Q: The target is the biopolymer transporter ExbD from an Acidobacteriota bacterium, possibly just one domain of it: MRNRQQSQQSRTIVIQIVWTTNGQPPALKINQENVRWEDLETRLAEIYLKRAEKVAFVRGDADVDFQYVADVIDVAHHAGVERIGLLTEQPESGGE

The starting antibody Fv, with heavy (H:) and light (L:) chains each numbered sequentially, is: VH: EVQLVESGGGLVQPGKSLKLSCEASGFTFSDYWMHWVRQAPGRGLESVAYIRGVFGGTKYADAVKGRFTVSRDNAKNLLFLQMNILKSEDTAMYYCARLTLLSGYWGQGTMVTVSS VL: DIQMTQSPSSLPASLGDRVTINCQASQDISKFLNWYQQKPGKAPKLLIYYASRLADGVPSRFSGSGSGRDSSFTISSLESEDIGSYYCQQAYKRLFTFGPGTKLEIK

In silico complex, binder last:
Amino acid sequence: MRNRQQSQQSRTIVIQIVWTTNGQPPALKINQENVRWEDLETRLAEIYLKRAEKVAFVRGDADVDFQYVADVIDVAHHAGVERIGLLTEQPESGGE
Amino acid sequence: EVQLVESGGGLVQPGKSLKLSCEASGFTFSDYWMHWVRQAPGRGLESVAYIRGVFGGTKYADAVKGRFTVSRDNAKNLLFLQMNILKSEDTAMYYCARLTLLSGYWGQGTMVTVSS
Amino acid sequence: DIQMTQSPSSLPASLGDRVTINCQASQDISKFLNWYQQKPGKAPKLLIYYASRLADGVPSRFSGSGSGRDSSFTISSLESEDIGSYYCQQAYKRLFTFGPGTKLEIK
């Protein structure tokens, strides 16, 4: 079984929105790599310049305000992501 | 395919107001952040403002903060620039633009002249 | 805001010449630098994005290079239709800012 696209880029991009302390915006990761909010758009643009599949997933910690999830989706779409799936975590606090 | 058509320019006295419009077609308007960029006669390009697609953020150049307001109507594919307290230095061709980090589409502009 | 400079401000050249325009940003912008052409009376048209990639439909005589704070734009062999003004634009941080422009003229 062989696919020309055994790809080196087959891993899905997941943008994680990680809760921090009070009065601070949440932290961001693209897969395992920390990224600042001001760098999110440029980092995603560089990733998706190299990819045929323009798909990402967004996962927010349960305590993260939904406005941050919406902001990430807007930025990702604008950086060239065409399809965005939401991943919801339930294990700790039951979400927002 | 992408088309942006500005309107609403004209001659106006200092201190007065003017509202520009831009009609967009050929793409899903609400997916894109939209921009106003101006160019004074014989001068370079200067960003004025932008507005995000669905959820609110706007940003303005320092020269227009408090006087100009950008807005949009996604159901009608319209972008607006409300310009209040106009000054002679606001005289410029005003372009509606769809800009990303990696692309740029522009209308042909609408001329605003602020003169006594 | 990120300030952009360009040199030269005016560039007289002959048909067939190799033409180079330089652009400098006030901070590191990686490769997020675009080049626009503006012909008299017309809107700007994107030629180069991400420092070196040609926009769709742009002839291969146009090229760009650079990263960080310094970028350049080259026309390999000037044609009469290339007359106009050229602007670099940082595409790193909104609001986007533009260089002051280079007016390209035939001698």

A: All structures and outcomes here come from computational models, and none has been checked by experiment.

Q: The first mutant combines H:Y32T and H:F55G. Among the target's residues, written without a prefix, H78 is grazed by H:Y32 and A70 lies against H:F55. What happens?

A: It ranks far worse than the start, which remains the running best. The antibody adopts a different pose, with H:T32 brushing D65 and Q67 and H:G55 making no lasting contact. Removing two aromatic rings may leave too little surface to hold the original position.

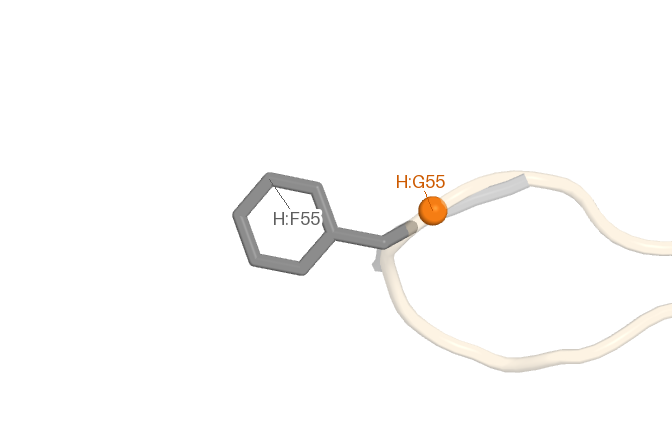
H:F55G, with the old binder laid onto the new pose and no target residue near enough to draw; close-ups show old side chains in gray, new ones in orange and target residues in blue. Only one of the repeated predictions is pictured each time, with dashes for its possible hydrogen bonds; the text follows the consensus of the predictions, so the two can differ.

Q: What about H:T100N, H:L101M and L:R94Y? In CDR-H3, H:T100 rests on H78 and H:L101 on E41 and T42, while L:R94 forms a salt bridge with E41 and a hydrogen bond with H78.

A: This mutant ranks better and becomes the running best. H:N100 keeps the H78 contact and adds a hydrogen bond to its backbone, and H:M101 covers the same residues as the leucine. L:Y94 lies against E41 and hydrogen bonds to both E41 and H78. The H:G53 backbone also gains a bond to D74. The added hydrogen bonds may outweigh the lost salt bridge, though no one substitution can take the credit.

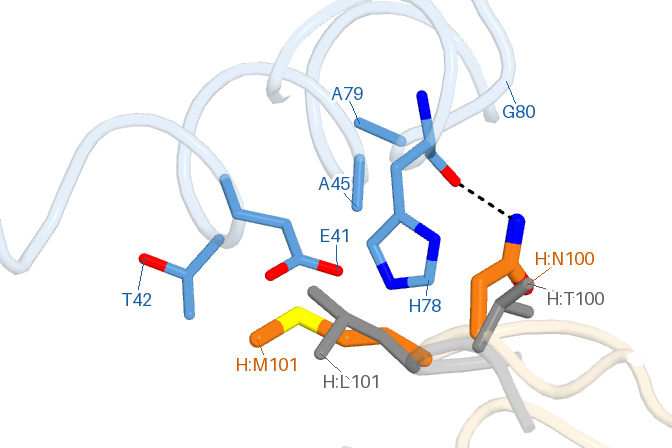
H:L101M and H:T100N, with target residues including E41, T42 and H78.

Q: L:F32, in CDR-L1, sits against T42, A45 and E46 on a target helix. What does L:F32Y do?

A: It is expected to reduce affinity greatly and is dropped. The model cannot place the antibody reliably. Tyrosine adds only a hydroxyl, so the ring probably fits closely, with little room or no partner for a polar tip.

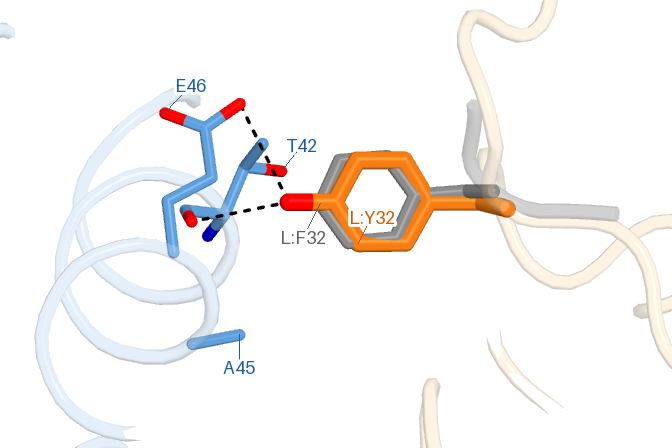
L:F32Y beside T42, A45 and E46.

Q: In the running best, H:Y32 in CDR-H1 only skims H77. How does H:Y32W fare?

A: Better: it is expected to enhance affinity and is carried forward. H:W32 settles against H78 and G80, where a helix gives way to a loop. Glycine leaves its backbone exposed, and the broader indole likely covers surface that tyrosine could not.

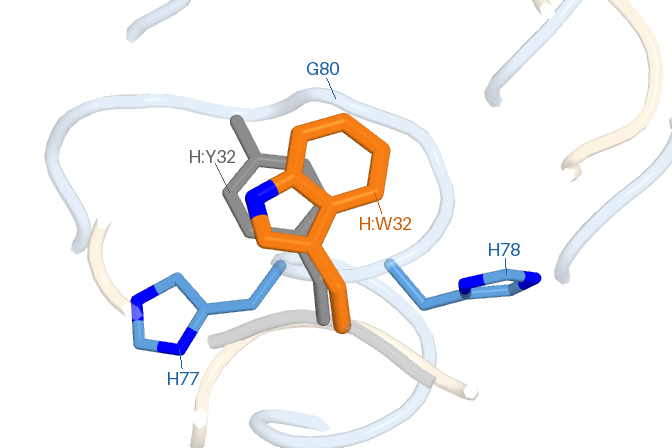
H:Y32W with H77, H78 and G80.

Q: Take H:D31N, H:F55Y and H:L102F together. H:D31 contacts and hydrogen bonds to H77, and its backbone bonds to that of H78. H:F55 meets A70, and H:L102 meets A45 and L49.

A: The mutant ranks far worse and is set aside. The pose shifts, taking H:N31 to F66 and the backbone of Q67, and H:F102 to D71 and V75. H:Y55 has no consistent partner, H:W32 loses H78 and L:F32 loses A45. A bulkier ring at H:102 could force such a move, but the other substitutions may contribute.

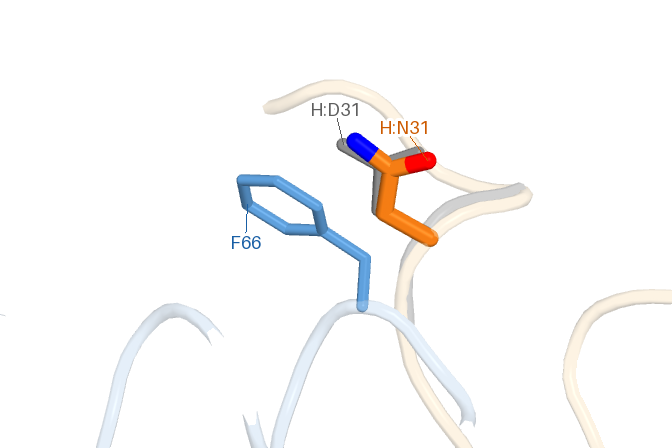
H:D31N near F66, with the old binder laid onto the new pose.

Q: And H:L102Y alone, replacing the leucine that touches A45 and L49?

A: A large drop in affinity is predicted, so the leucine stays. No dependable pose emerges. This small hydrophobic patch seems to suit a compact aliphatic side chain over a ring, which also fits the phenylalanine result.

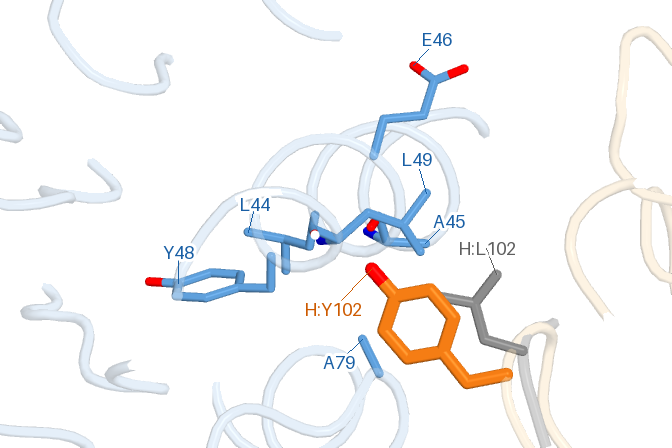
H:L102Y laid onto the earlier design's pose, among target residues including A45 and L49.

Q: Suppose H:W32Y and H:M101L restore two starting residues, alongside H:F55I. At present H:W32 covers H78 and G80, H:M101 covers E41 and T42, and H:F55 covers A70.

A: That ranks worse, and the running best holds. H:L101 keeps the same partners and H:I55 reaches A70 and D71, but H:Y32 makes no stable contact. Gains include a salt bridge from H:R52 to D71 and a hydrogen bond from L:Y50 to E46. However, the backbone bonds from H:D31 and H:W33 to H78, and from H:G53 to D74, disappear. The tryptophan may help seat CDR-H1 for its backbone bonding.

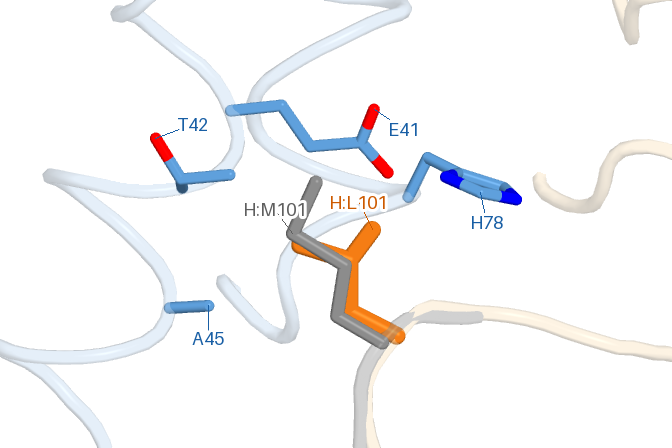
H:M101L with E41, T42, A45 and H78.

Q: How about H:D31T with H:F55Y? The aspartate bonds to H77 and, through its backbone, to H78, and the phenylalanine leans on A70.

A: Affinity is expected to fall sharply, so neither is kept. H:Y55 still meets A70, but H:T31 only grazes H77. H:W32 loses H78, and H:W33 loses V75 and its backbone bond to H78. New contacts elsewhere, including a backbone bond from H:L99 to H78, apparently cannot make up for a loosened CDR-H1.

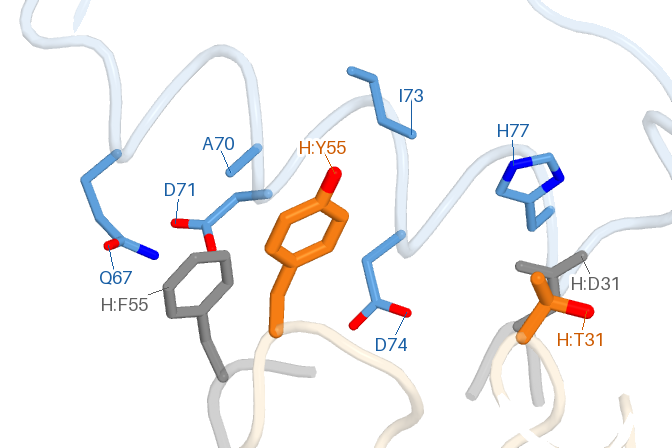
H:F55Y and H:D31T, with target residues including A70, D74 and H77.

Q: Next come H:W32Y, H:R52H and L:F32A. H:W32 lies on H78 and G80, H:R52 lightly touches D74 and V75, and L:F32 spans T42, A45 and E46.

A: This one ranks far worse and is discarded. The model finds no convincing placement. Shrinking both aromatics plausibly weakens the hold on two helices at once, and the histidine's share cannot be separated out.

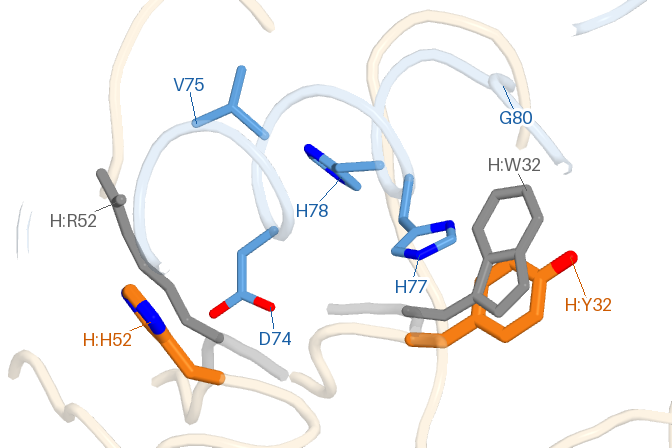
H:W32Y and H:R52H, with target residues including D74, V75, H78 and G80.

Q: What follows from H:D31G, H:L102H and L:F32L? These replace the aspartate at H77 and H78, the leucine at A45 and L49, and the phenylalanine at T42, A45 and E46.

A: Predicted affinity is much reduced, leaving the running best unchanged. The pose is too uncertain to read contacts from. Glycine removes a side chain, histidine brings a polar ring to a hydrophobic patch, and leucine lacks phenylalanine's flat face. Any of these could be responsible.

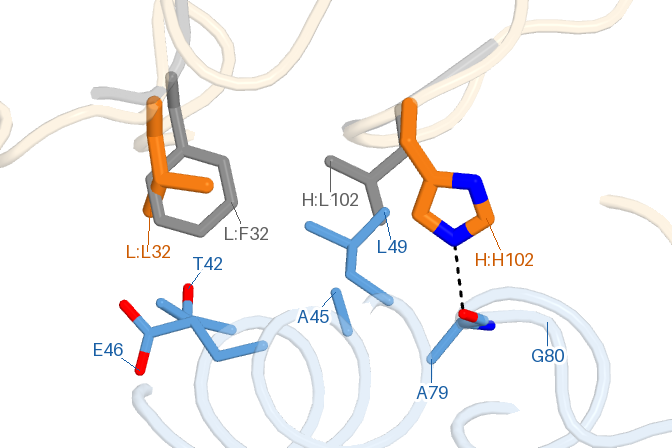
H:L102H and L:F32L, with target residues including T42, A45, E46 and L49.

Q: H:N100 touches H78 and hydrogen bonds to its backbone. What is the effect of H:N100E?

A: It ranks far worse, and asparagine is retained. No trustworthy pose is found. Glutamate is longer, negatively charged and unable to donate a hydrogen bond, probably a poor match for the exposed carbonyls at a helix end.

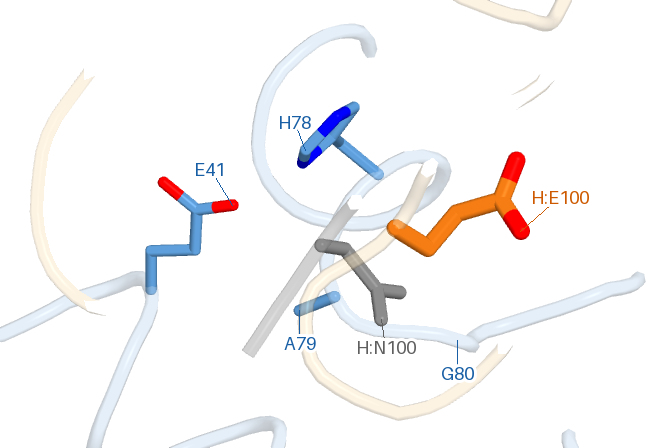
H:N100E with E41, H78, A79 and G80.

Q: In CDR-H2, H:R52 brushes D74 and V75, and H:V54 brushes D74. What do H:R52K and H:V54T do?

A: Together they are expected to reduce affinity greatly, and both are dropped. The antibody docks differently, with H:K52 hydrogen bonding to N22 and H:T54 finding no regular partner. Such light original contacts do not explain so large a change.

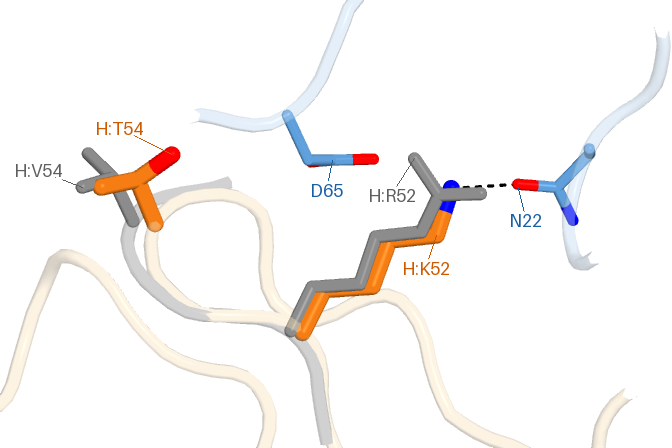
H:R52K and H:V54T near N22 and D65, with the old binder laid onto the new pose.

Q: Consider H:D31W with L:R53I. H:D31 bonds to H77 and the H78 backbone, while L:R53, in CDR-L2, lies against L49 and hydrogen bonds to its backbone.

A: The pair ranks better and becomes the running best. H:W31 gives up the hydrogen bond to H77 but lies across H77 and E82, keeping the backbone bond to H78. L:I53 only skims L49. The indole's wider coverage is a plausible cause, though neither substitution is tested alone.

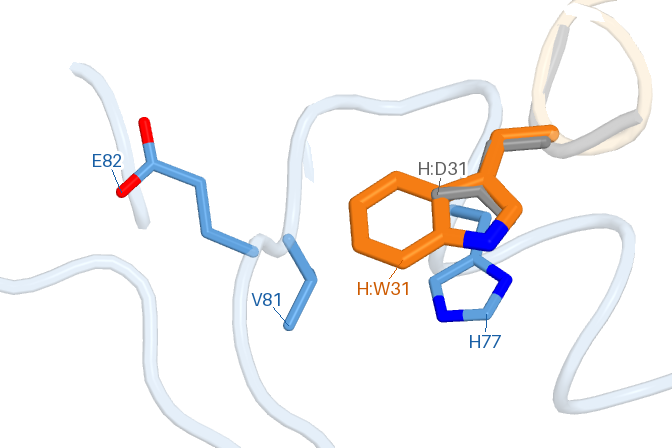
H:D31W with H77, V81 and E82.

Q: What of H:W31I, H:W33L and H:M101F? H:W31 covers H77 and E82, and H:M101 covers E41 and T42. H:W33 contacts D74, V75 and H78, hydrogen bonding to D74 and, by its backbone, to H78.

A: The mutant ranks far worse and is not kept. Its placement is unreliable. Losing two indoles likely strips away much of the contact surface, and leucine's side chain cannot bond to D74. The effect of H:F101 is unresolved.

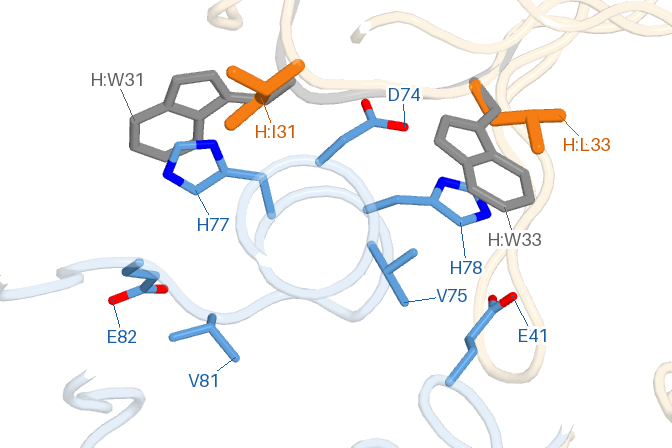
H:W31I and H:W33L laid onto the earlier design's pose, with target residues including D74, V75, H77, H78 and E82.

Q: And H:S30D, H:G53A and H:V54I? H:S30 has no lasting contact, the H:G53 backbone bonds to D74, and H:V54 grazes D74.

A: The ranking is about level, so the running best stands. H:D30 remains unengaged, H:A53 loses the bond and only brushes D74, and H:I54 presses more fully against it. L:Y50 gains a hydrogen bond to E46. Small gains and losses may cancel.

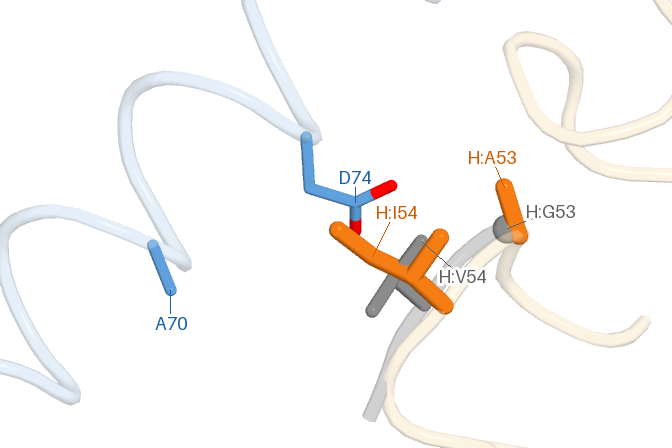
H:V54I and H:G53A with A70 and D74.

Q: Which design is best overall?

A: The one carrying H:D31W, H:Y32W, H:T100N, H:L101M, L:R53I and L:R94Y. It ranks far better than the start and has a confidently predicted interface: VH: EVQLVESGGGLVQPGKSLKLSCEASGFTFSWWWMHWVRQAPGRGLESVAYIRGVFGGTKYADAVKGRFTVSRDNAKNLLFLQMNILKSEDTAMYYCARLNMLSGYWGQGTMVTVSS VL: DIQMTQSPSSLPASLGDRVTINCQASQDISKFLNWYQQKPGKAPKLLIYYASILADGVPSRFSGSGSGRDSSFTISSLESEDIGSYYCQQAYKYLFTFGPGTKLEIK

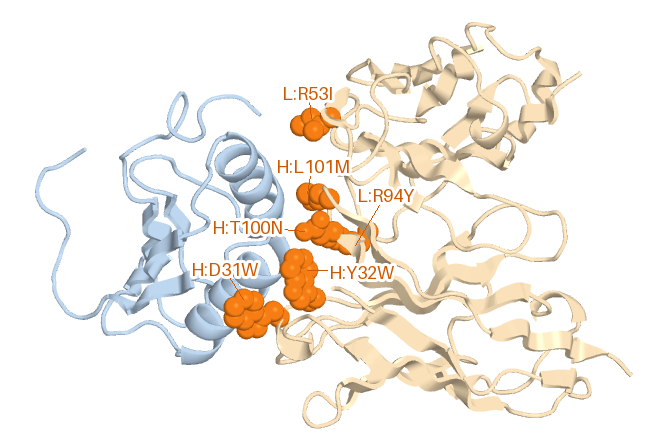
The whole final complex, with the target pale blue, the binder pale orange and side chains that differ from the start as orange spheres.

Q: What does this target want from a binder?

A: The predictions favor broad aromatic cover and hydrogen bonds around H78. Tryptophans at H:31, H:32 and H:33 span D74, V75, H77, H78, G80 and E82, with backbone bonds to H78. A short neutral amide at H:100 bonds to the H78 backbone, and tyrosine at L:94 links H78 with E41. Nearby, H:R52 forms a salt bridge with D74 and H:F55 rests on A70, though neither is varied alone.

On the helix from E41 to L49, the models prefer closely fitting nonpolar side chains: phenylalanine at L:32, leucine at H:102 and methionine at H:101, with the L:Y50 ring against L49. They argue most directly against tyrosine at L:32 or H:102 and glutamate at H:100. Combined substitutions also caution against shrinking the CDR-H1 tryptophans or giving up that loop's backbone bonds to H78.